Researcher: The target is a nucleotidyltransferase family protein from Candidatus Uhrbacteria, possibly a single domain of it: MQKIDIVHIIEEDECMMKVLRAVYTLQLPDWWIGAGFIRNKIWDMLQGEGCVPPGDIDVVYFDPANLLEDQEKIYEHQLENIYPTGKWSVKNMARMHVVNGDDPYVSSLDAIAHWPETATAVAVTLDESEKVLFQTPHGADDLLQMIIRPTPVFKKKLEEFRRRTEKKNWKEKWSKVQIKG

The starting antibody Fv, numbered sequentially along each chain, is: VH: DVQLQESGPSLVKPSQTLSLTCSVTGDSVASNSWSWIRKFPGNRLEYMGYVFLFGLTYYNPSLKSRISITRDTSKNQYYLDLNSVTTEDTATYYCANGDLQYWGQGTLVTVSA VL: DIVLTQSPATLSVTPGNSVSLSCRASQSIYKDLHWYQQKSHESPRLLIKYASTLVSGIPSRFSGSGSGTDFTLSINSVETEDFGMYFCQQSISLPLTFGGGTKLEIK

Co-folded model of the target and the binder:
């Protein structure tokens, strides 16, 4: 399985495409949806699940010109009006380095590269032709093999990685998941 | 290592269906994605489509309802059917794996009355 | 569809000299660009994946660079076996697309 296969899976999933089209209407700079939106879909599919509504929807964008957290909440409200889920999270990665204890990010994908697990550090967006663009700063292998592995940043924060893995308990839902780290 | 081999007719008449077989060794057709690509006279390459896990397929919109890609996991083969061909479908046809790393040798198919 | 424009169409070089081949995408494809060599009567051979990663078994005189819309394949000290067609290919969006090719020929 390749990165392009994930693009195809998403473009054929009407539920996921409705979510992507909703975010697209906001015209956010450098926006992506990441983490469980992609990972959970792929892992459900690898275990034979059908179309399952997404859990939390993690939208990120990069706008150094407006760092106000209130602006993020406005975007969440707009998305809830367009597509009511109660599960939207919108974050401006231009401000999140302070919260995450990182050096300033240069883009949304740079911020995503700092996320805890390589299988979580994956993201999708739409271009102006409604084509899905899929990016994986650390490759897609761990995602496709159902492996939970720390990113390079989190190899330096292994206690935090392990607390997160224990709390999330991914093996309960996806028994094939392997934890390496 | 993975090896792919195209087989099928080298000459097809207009309006007929072009049918090709790709035989795969060194990997399982069931466990990966498998593509068809063609190269026109003049060196233009066109990605035609693929068959993927669970029988999921992708077809280039330029070929729409004319193309079908199927597989037989028991023979470790996958197939291309291109319907209603014209002389513009004359090309060298290649099978390849999903990341286009392993290619067959290619087979020239001429569409001519 | 993402259009890949290769230049020059033909590049004549004396063996031992170095060359660079250009590929330009119609929109950002990040690093999802791959380079192939195709000699007469052969199938394409993958040289470089993801803009800059040399494929195992490919001579180190080949290298790739670039991101976004502008990509370069470089051949340091061209050898006689290097003459043939070179194609770029993007993998960020379906359908996958190829450039029109650059013919590398002996001067």
């Amino acid at each position: 399985m390749q990165k392009i296969d994930i693009v195809h899976i998403i473009e054929e999933d009407e539920c996921m495409m409705k979510v992507l089209r909703a975010v697209y209407t906001l015209q956010l700079p450098d926006w992506w949806i990441g983490a469980g939106f992609i990972r959970n879909k792929i892992w459900d599919m690898l275990q034979g699940e059908g179309c399952v509504p997404p859990g939390d929807i993690d939208v990120v964008y990069f706008d150094p010109a407006n760092l106000l957290e209130d602006q993020e909440k406005i975007y969440e409200h707009q998305l809830e009006n367009i597509y009511p889920t109660g599960k939207w999270s919108v974050k401006n990665m231009a401000r999140m380095h302070v919260v995450n204890g990182d050096d300033p990010y240069v883009s949304s994908l740079d911020a995503i590269a700092h996320w805890p697990e390589t299988a979580t550090a994956v993201a999708v967006t739409l271009d102006e032709s409604e084509k899905v663009l899929f990016q994986t700063p650390h490759g897609a292998d761990d995602l496709l093999q159902m492996i939970i592995r720390p990113t390079p940043v989190f190899k330096k924060k292994l206690e935090e990685f392990r607390r997160r893995t224990e709390k999330k308990n991914w093996k309960e839902k996806w028994s094939k998941v392997q934890i390496k780290g | 290592d993975v090896q792919l081999q195209e087989s099928g007719p080298s000459l097809v008449k207009p309006s007929q269906t072009l049918s090709l077989t790709c035989s795969v060794t060194g990997d399982s057709v069931a466990s990966n994605s498998w593509s068809w690509i063609r190269k026109f006279p003049g060196n233009r390459l066109e990605y035609m489509g693929y068959v993927f896990l669970f029988g999921l397929t992708y077809y280039n919109p330029s070929l729409k309802s004319r193309i079908s890609i199927t597989r037989d996991t028991s023979k470790n083969q996958y197939y291309l059917d291109l319907n209603s061909v014209t002389t513009e479908d004359t090309a060298t046809y290649y099978c390849a794996n999903g990341d286009l790393q392993y290619w067959g040798q290619g087979t020239l198919v001429t569409v001519s009355a | 569809d993402i259009v890949l424009t290769q230049s020059p169409a033909t590049l004549s070089v004396t063996p031992g000299n170095s060359v660079s081949l250009s590929c330009r995408a119609s929109q950002s494809i990040y690093k999802d660009l791959h380079w192939y060599q195709q000699k007469s009567h052969e199938s394409p051979r993958l040289l470089i994946k993801y803009a800059s990663t040399l494929v195992s078994g490919i001579p180190s005189r080949f290298s790739g660079s670039g991101s976004g819309t502008d990509f370069t394949l470089s051949i340091n000290s061209v050898e006689t076996e290097d003459f043939g067609m070179y194609f770029c290919q993007q993998s960020i969006s379906l359908p996958l697309t190829f450039g029109g090719g650059t013919k590398l020929e002996i001067k």

Modeller: All structures and changes in binding here are predictions, not measurements.

Researcher: Should I expect VL Y30T with VL S93W to leave binding intact, or change it?

Modeller: Expect a large change for the worse. In CDR-L1, VL Y30 rests against target W32, L109 and Q135, while VL S93 in CDR-L3 only grazes the target. The variant cannot be placed reliably, so its contacts are unknown. Threonine may cover too little surface, or tryptophan may not fit. The starting design remains our reference.

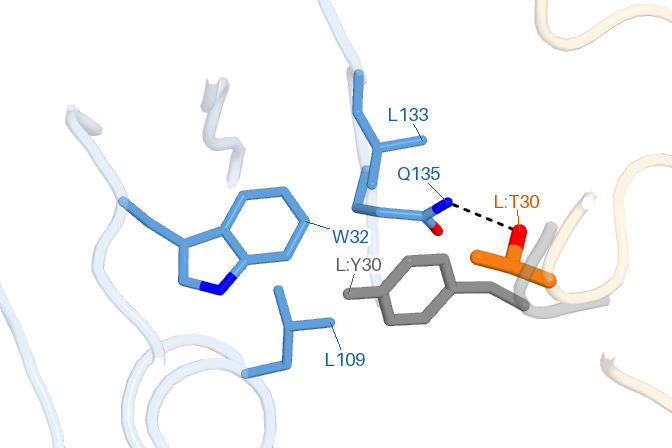
VL Y30T is shown with target W32, L109, L133 and Q135, with the old side chain gray, the new one orange and target residues blue. These views use one predicted model apiece and draw its polar contacts as dashes; the text follows the consensus of the predictions, so the two can differ.

Researcher: What's the effect of VH N32G with VH L56R?

Modeller: Positive, in the prediction, so this variant becomes the reference. Glycine in CDR-H1 gives up a faint contact with target M1. In CDR-H2, leucine lies against target H8, whereas arginine brushes target I9, E12 and M45. VH F54 also loses its packing on target M45. Arginine's charge may suit the acidic E12, but neither replacement can be credited alone.

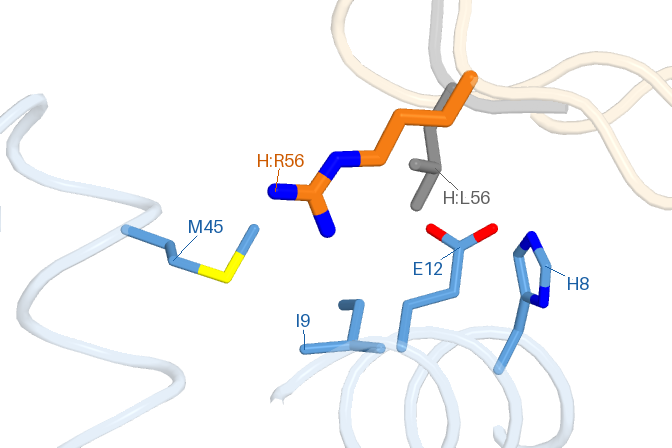
VH L56R is shown with target H8, I9, E12 and M45.

Researcher: Is VH F52P tolerated without loss of affinity?

Modeller: Yes, and predicted affinity even improves. This CDR-H2 phenylalanine covers target D5, H8 and I9, while proline keeps only H8, and the VH T57 backbone loses its hydrogen bond to that histidine. In exchange, VH F54 settles against target M1, M45 and L46. The compact, rigid proline may shape the loop so that its neighbour reaches this hydrophobic patch. It is carried forward.

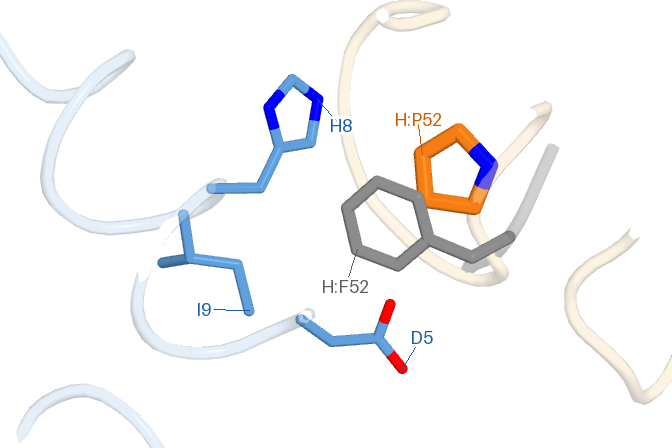
VH F52P is shown with target D5, H8 and I9.

Researcher: Should I expect VL Y30M, S91D and I92V together to change binding?

Modeller: Expect them to leave it about intact. Methionine lets go of target W32 but lies against L109 and P137, with a backbone hydrogen bond to target Q135. In CDR-L3, aspartate trades serine's faint touch on target I4 for a salt bridge with target K3. Valine keeps target L133, adds Q135 and pairs backbone to backbone with F134. Losses elsewhere, including hydrogen bonds from VL Q27 to target D127 and VL D32 to target Q135, may offset these gains. The reference stays.

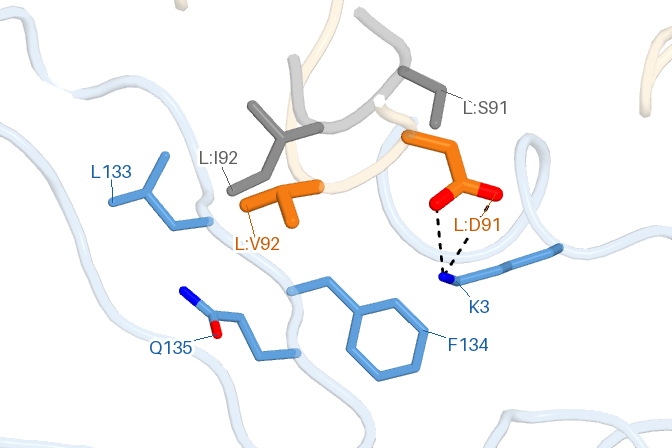
VL I92V and S91D are shown with target K3, L133, F134 and Q135.

Researcher: What's the effect of VH S33I with VL Y30W and S93N?

Modeller: Strongly negative for predicted binding, so none is kept. VH S33 in CDR-H1 hydrogen-bonds to target D5, whereas isoleucine only presses against target M1, Q2 and D5. VL W30 keeps tyrosine's partners, and VL N93 gains a hydrogen bond to the target V132 backbone. Elsewhere, VH P52 loses target H8 and VH D99 its backbone bond to target Q2. Placing hydrocarbon beside a carboxylate in place of a hydroxyl is a plausible cost, though this variant doesn't isolate it.

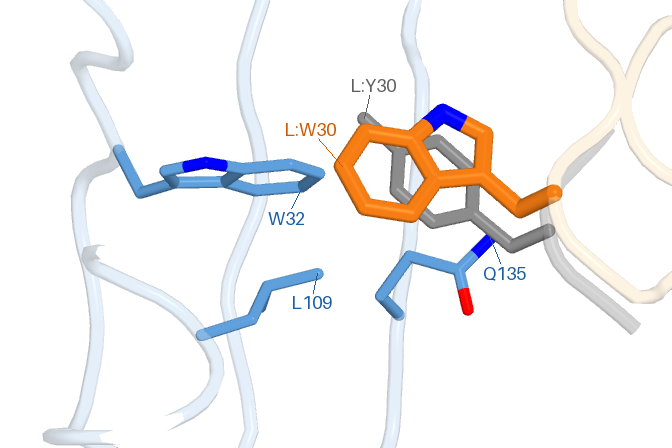
VL Y30W is shown with target W32, L109 and Q135.

Researcher: Is VL D32S alone tolerated without loss of affinity?

Modeller: No, predicted affinity falls sharply. This CDR-L1 aspartate forms a salt bridge with target K3 and a hydrogen bond with target Q135. Serine preserves only the latter, which suggests that leaving the lysine without its partner is costly. The reference is unchanged.

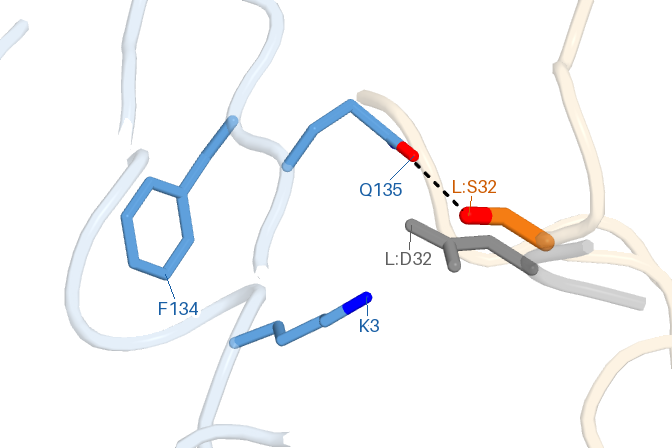
VL D32S is shown with target K3, F134 and Q135.

Researcher: Should I expect just VL Y30M and I92V to leave binding intact, or change it?

Modeller: Change it, much for the worse, according to the prediction. Methionine keeps target L109 and Q135 but loses W32, and valine touches target L133 as isoleucine does. VL Q27 and D32 again lose their hydrogen bonds, and new contacts from VH G98 and VL L94 apparently don't compensate. The same pair is neutral when VL S91D accompanies it, so that aspartate rescues it, perhaps by holding target K3. We keep the reference.

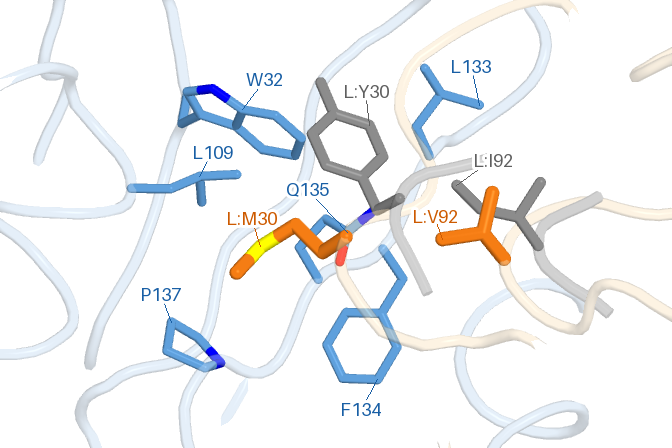
VL I92V and Y30M are shown with target W32, L109, L133, F134, Q135 and P137.

Researcher: What's the effect of VL S91D by itself?

Modeller: Neutral, as modelled, and it isn't adopted. Serine and aspartate both merely skim target I4. No salt bridge to target K3 forms here, so the reach of this aspartate seems to depend on the surrounding loops.

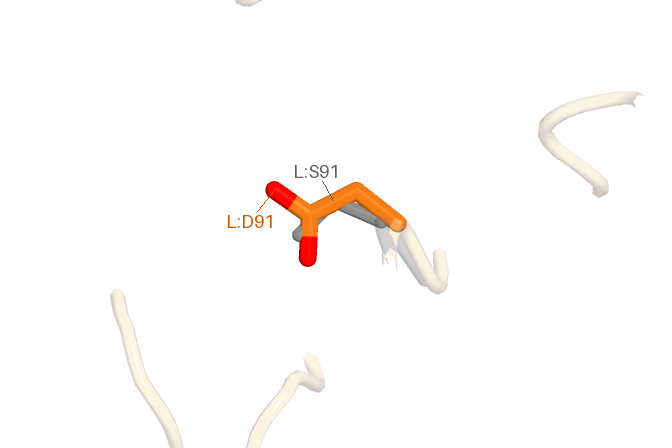
VL S91D is shown with no target residue close enough to draw.

Researcher: Are VL Y30M, D32S and I92V tolerated together without loss of affinity?

Modeller: Yes, and computed affinity even improves, making this the new reference. Serine replaces the salt bridge to target K3 with a hydrogen bond. Methionine exchanges target W32 for P137, while valine adds target Q135 and the backbone pairing with target F134. VH Y47 and Y50 also close onto target I4, and the VH G98 backbone bonds to target Q2. Two changes that are very harmful separately, VL D32S and the Y30M and I92V pair, thus help together. The smaller side chains may let VL settle differently while still giving target K3 a partner.

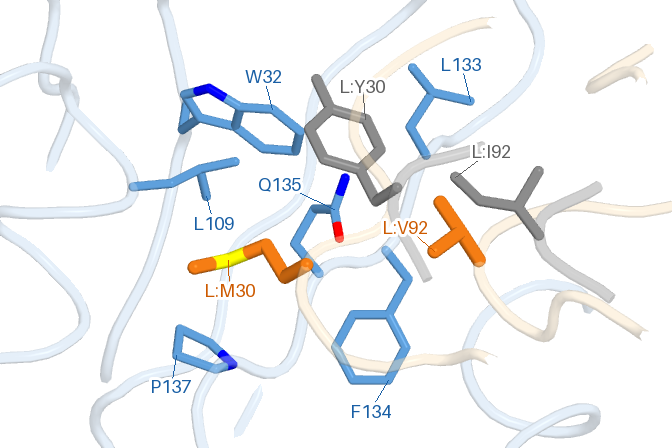
VL I92V and Y30M are shown among target W32, L109, L133, F134, Q135 and P137.

Researcher: Should I expect VH P52A with VL S93R and L94I to leave binding intact, or change it?

Modeller: Expect it to become far worse, so the reference holds. There, VH P52 touches target H8, VL S93 grazes target V132 and L133, and VL L94 nestles against target I4, V7 and H8 while its backbone bonds to target K131. The variant has no dependable bound structure, so contacts can't identify the cause. A looser CDR-H2, arginine's bulk or isoleucine's different branching could each contribute.

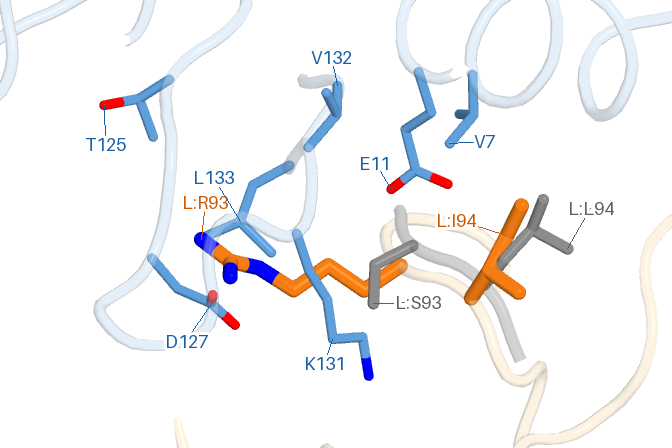
VL L94I and S93R, laid onto the reference's pose, are shown with target V7, E11, T125, D127, K131, V132 and L133.

Researcher: What's the effect of VH N97H with VL S91D?

Modeller: Positive for predicted binding, and both enter the reference. At VH position 97 in CDR-H3, either residue only brushes target Q2. VL S91 by now hydrogen-bonds to target K3, and aspartate turns that into a salt bridge. VL Y50 gains a hydrogen bond to the target A140 backbone, while VH Y47 and VL L94 slip off target I4. Restoring a negative charge beside the lysine is the likelier explanation, but histidine may contribute.

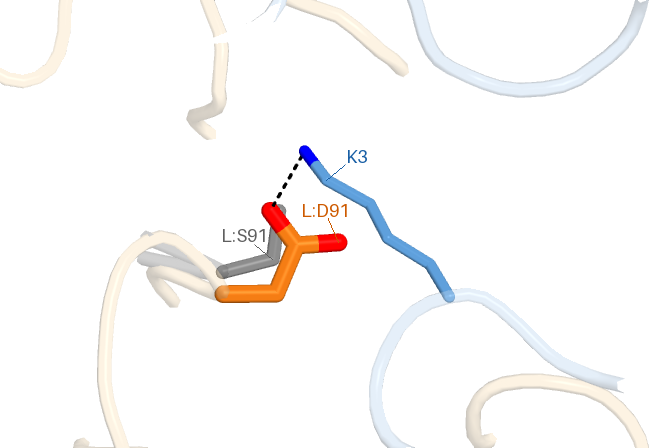
VL S91D is shown with target K3.

Researcher: Is VH T57Q tolerated without loss of affinity?

Modeller: Yes, with predicted affinity essentially unchanged. Both side chains at this CDR-H2 position scarcely reach target H8, so there seems little to gain or lose. The VH G98 backbone bond to target Q2 disappears without evident cost. The reference keeps threonine.

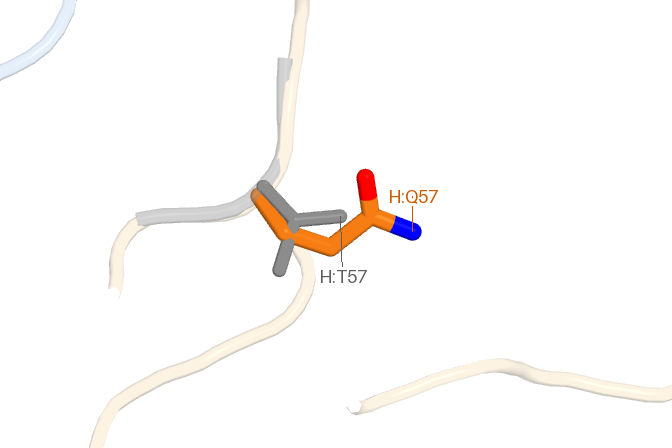
VH T57Q is shown with no target residue near enough to draw.

Researcher: Should I expect VH G98D to leave binding intact, or change it?

Modeller: Expect it to stay about intact. This CDR-H3 residue hydrogen-bonds to target Q2 through its backbone, which aspartate does just as glycine does. The added carboxylate finds no target partner, and glycine stays in the reference.

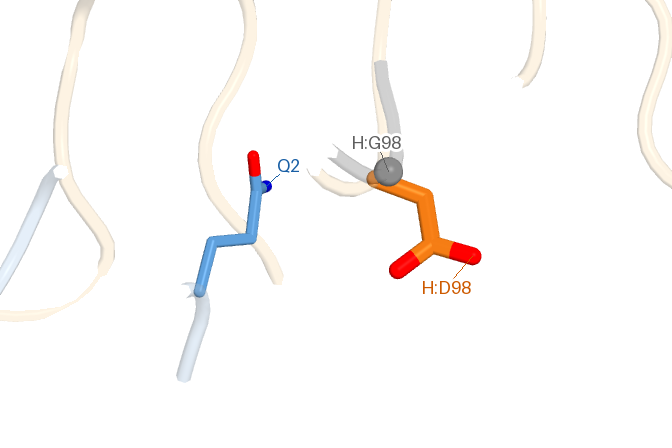
VH G98D is shown with target Q2.

Researcher: What's the effect of VH Y50F with VH F54V?

Modeller: Neutral, by prediction. In CDR-H2, phenylalanine loses tyrosine's hydrogen bond to target D5 but lies against target I4, D5 and H8. Valine gives up the ring's packing on target M1 and M45, retaining only a glancing touch on M45. The contacts don't explain why this costs so little, although VH S33 may suffice as a partner for target D5. Neither replacement is kept.

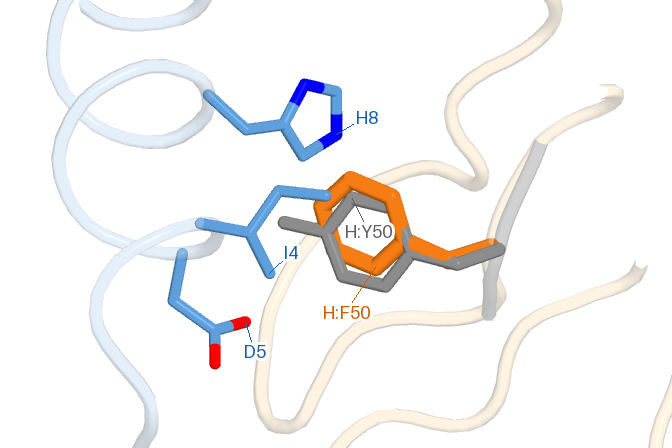
VH Y50F is shown with target I4, D5 and H8.

Researcher: Is VL L94F tolerated without loss of affinity?

Modeller: No, much of the predicted affinity is lost. Leucine fits against target V7 and H8, and its backbone hydrogen-bonds to target K131. Phenylalanine touches target I4 and H8, losing V7 and that bond. The larger ring may push CDR-L3 out of position, and the reference retains leucine.

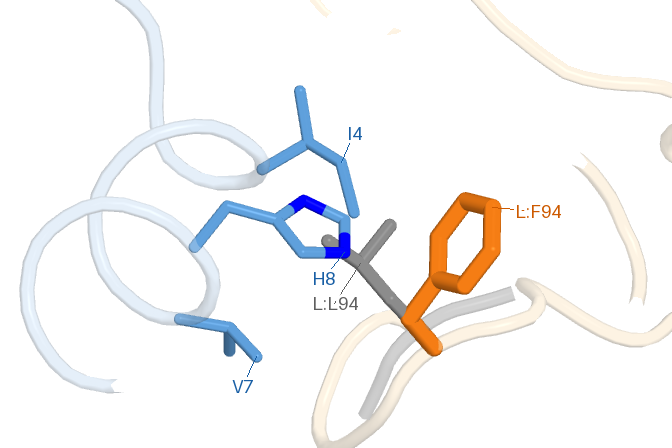
VL L94F is shown with target I4, V7 and H8.

Researcher: Which design is best overall?

Modeller: The one carrying VH N32G, F52P, L56R and N97H with VL Y30M, D32S, S91D and I92V. It is predicted to bind far better than the start, with a confidently modelled interface. Its sequence is: VH: DVQLQESGPSLVKPSQTLSLTCSVTGDSVASGSWSWIRKFPGNRLEYMGYVPLFGRTYYNPSLKSRISITRDTSKNQYYLDLNSVTTEDTATYYCAHGDLQYWGQGTLVTVSA VL: DIVLTQSPATLSVTPGNSVSLSCRASQSIMKSLHWYQQKSHESPRLLIKYASTLVSGIPSRFSGSGSGTDFTLSINSVETEDFGMYFCQQDVSLPLTFGGGTKLEIK

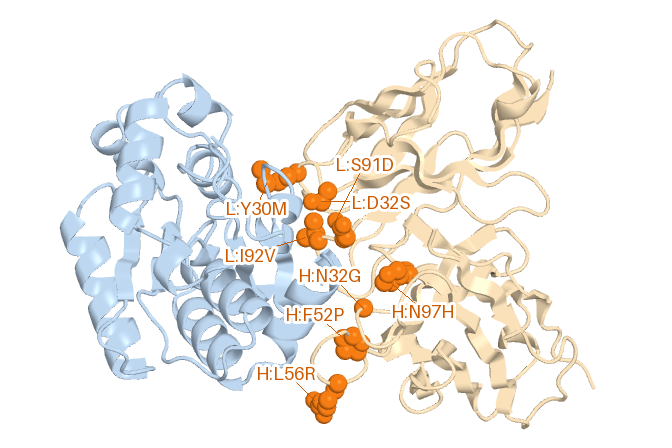
The whole final complex is shown with the target pale blue, the binder pale orange and side chains that differ from the start as orange spheres.

Researcher: What does this target want from a binder?

Modeller: The predictions favor polar partners for the charges on its N-terminal helix. Target K3 takes an aspartate at VL 91 supported by serine at VL 32, target D5 takes the small hydroxyl of VH S33, and target E12 pairs with VH R56 in the final model. Around them, they favor well-fitted packing on target I4, V7 and H8: leucines at VL 94 and 96, proline at VH 52 and aromatic rings at VH 50 and 58. Along target L133 to P137, they favor methionine at VL 30 and valine at VL 92, provided VL 32 or 91 changes with them.

They argue against phenylalanine at VL 94 and against leaving target K3 unpaired. A hydrophobic VH 33 and larger residues at VL 93 are suspect, though they appear only alongside other replacements. VH 54, 57 and 98 look more forgiving. Neighbouring VL replacements are best judged together, because the predicted effect of one can reverse with the residues around it.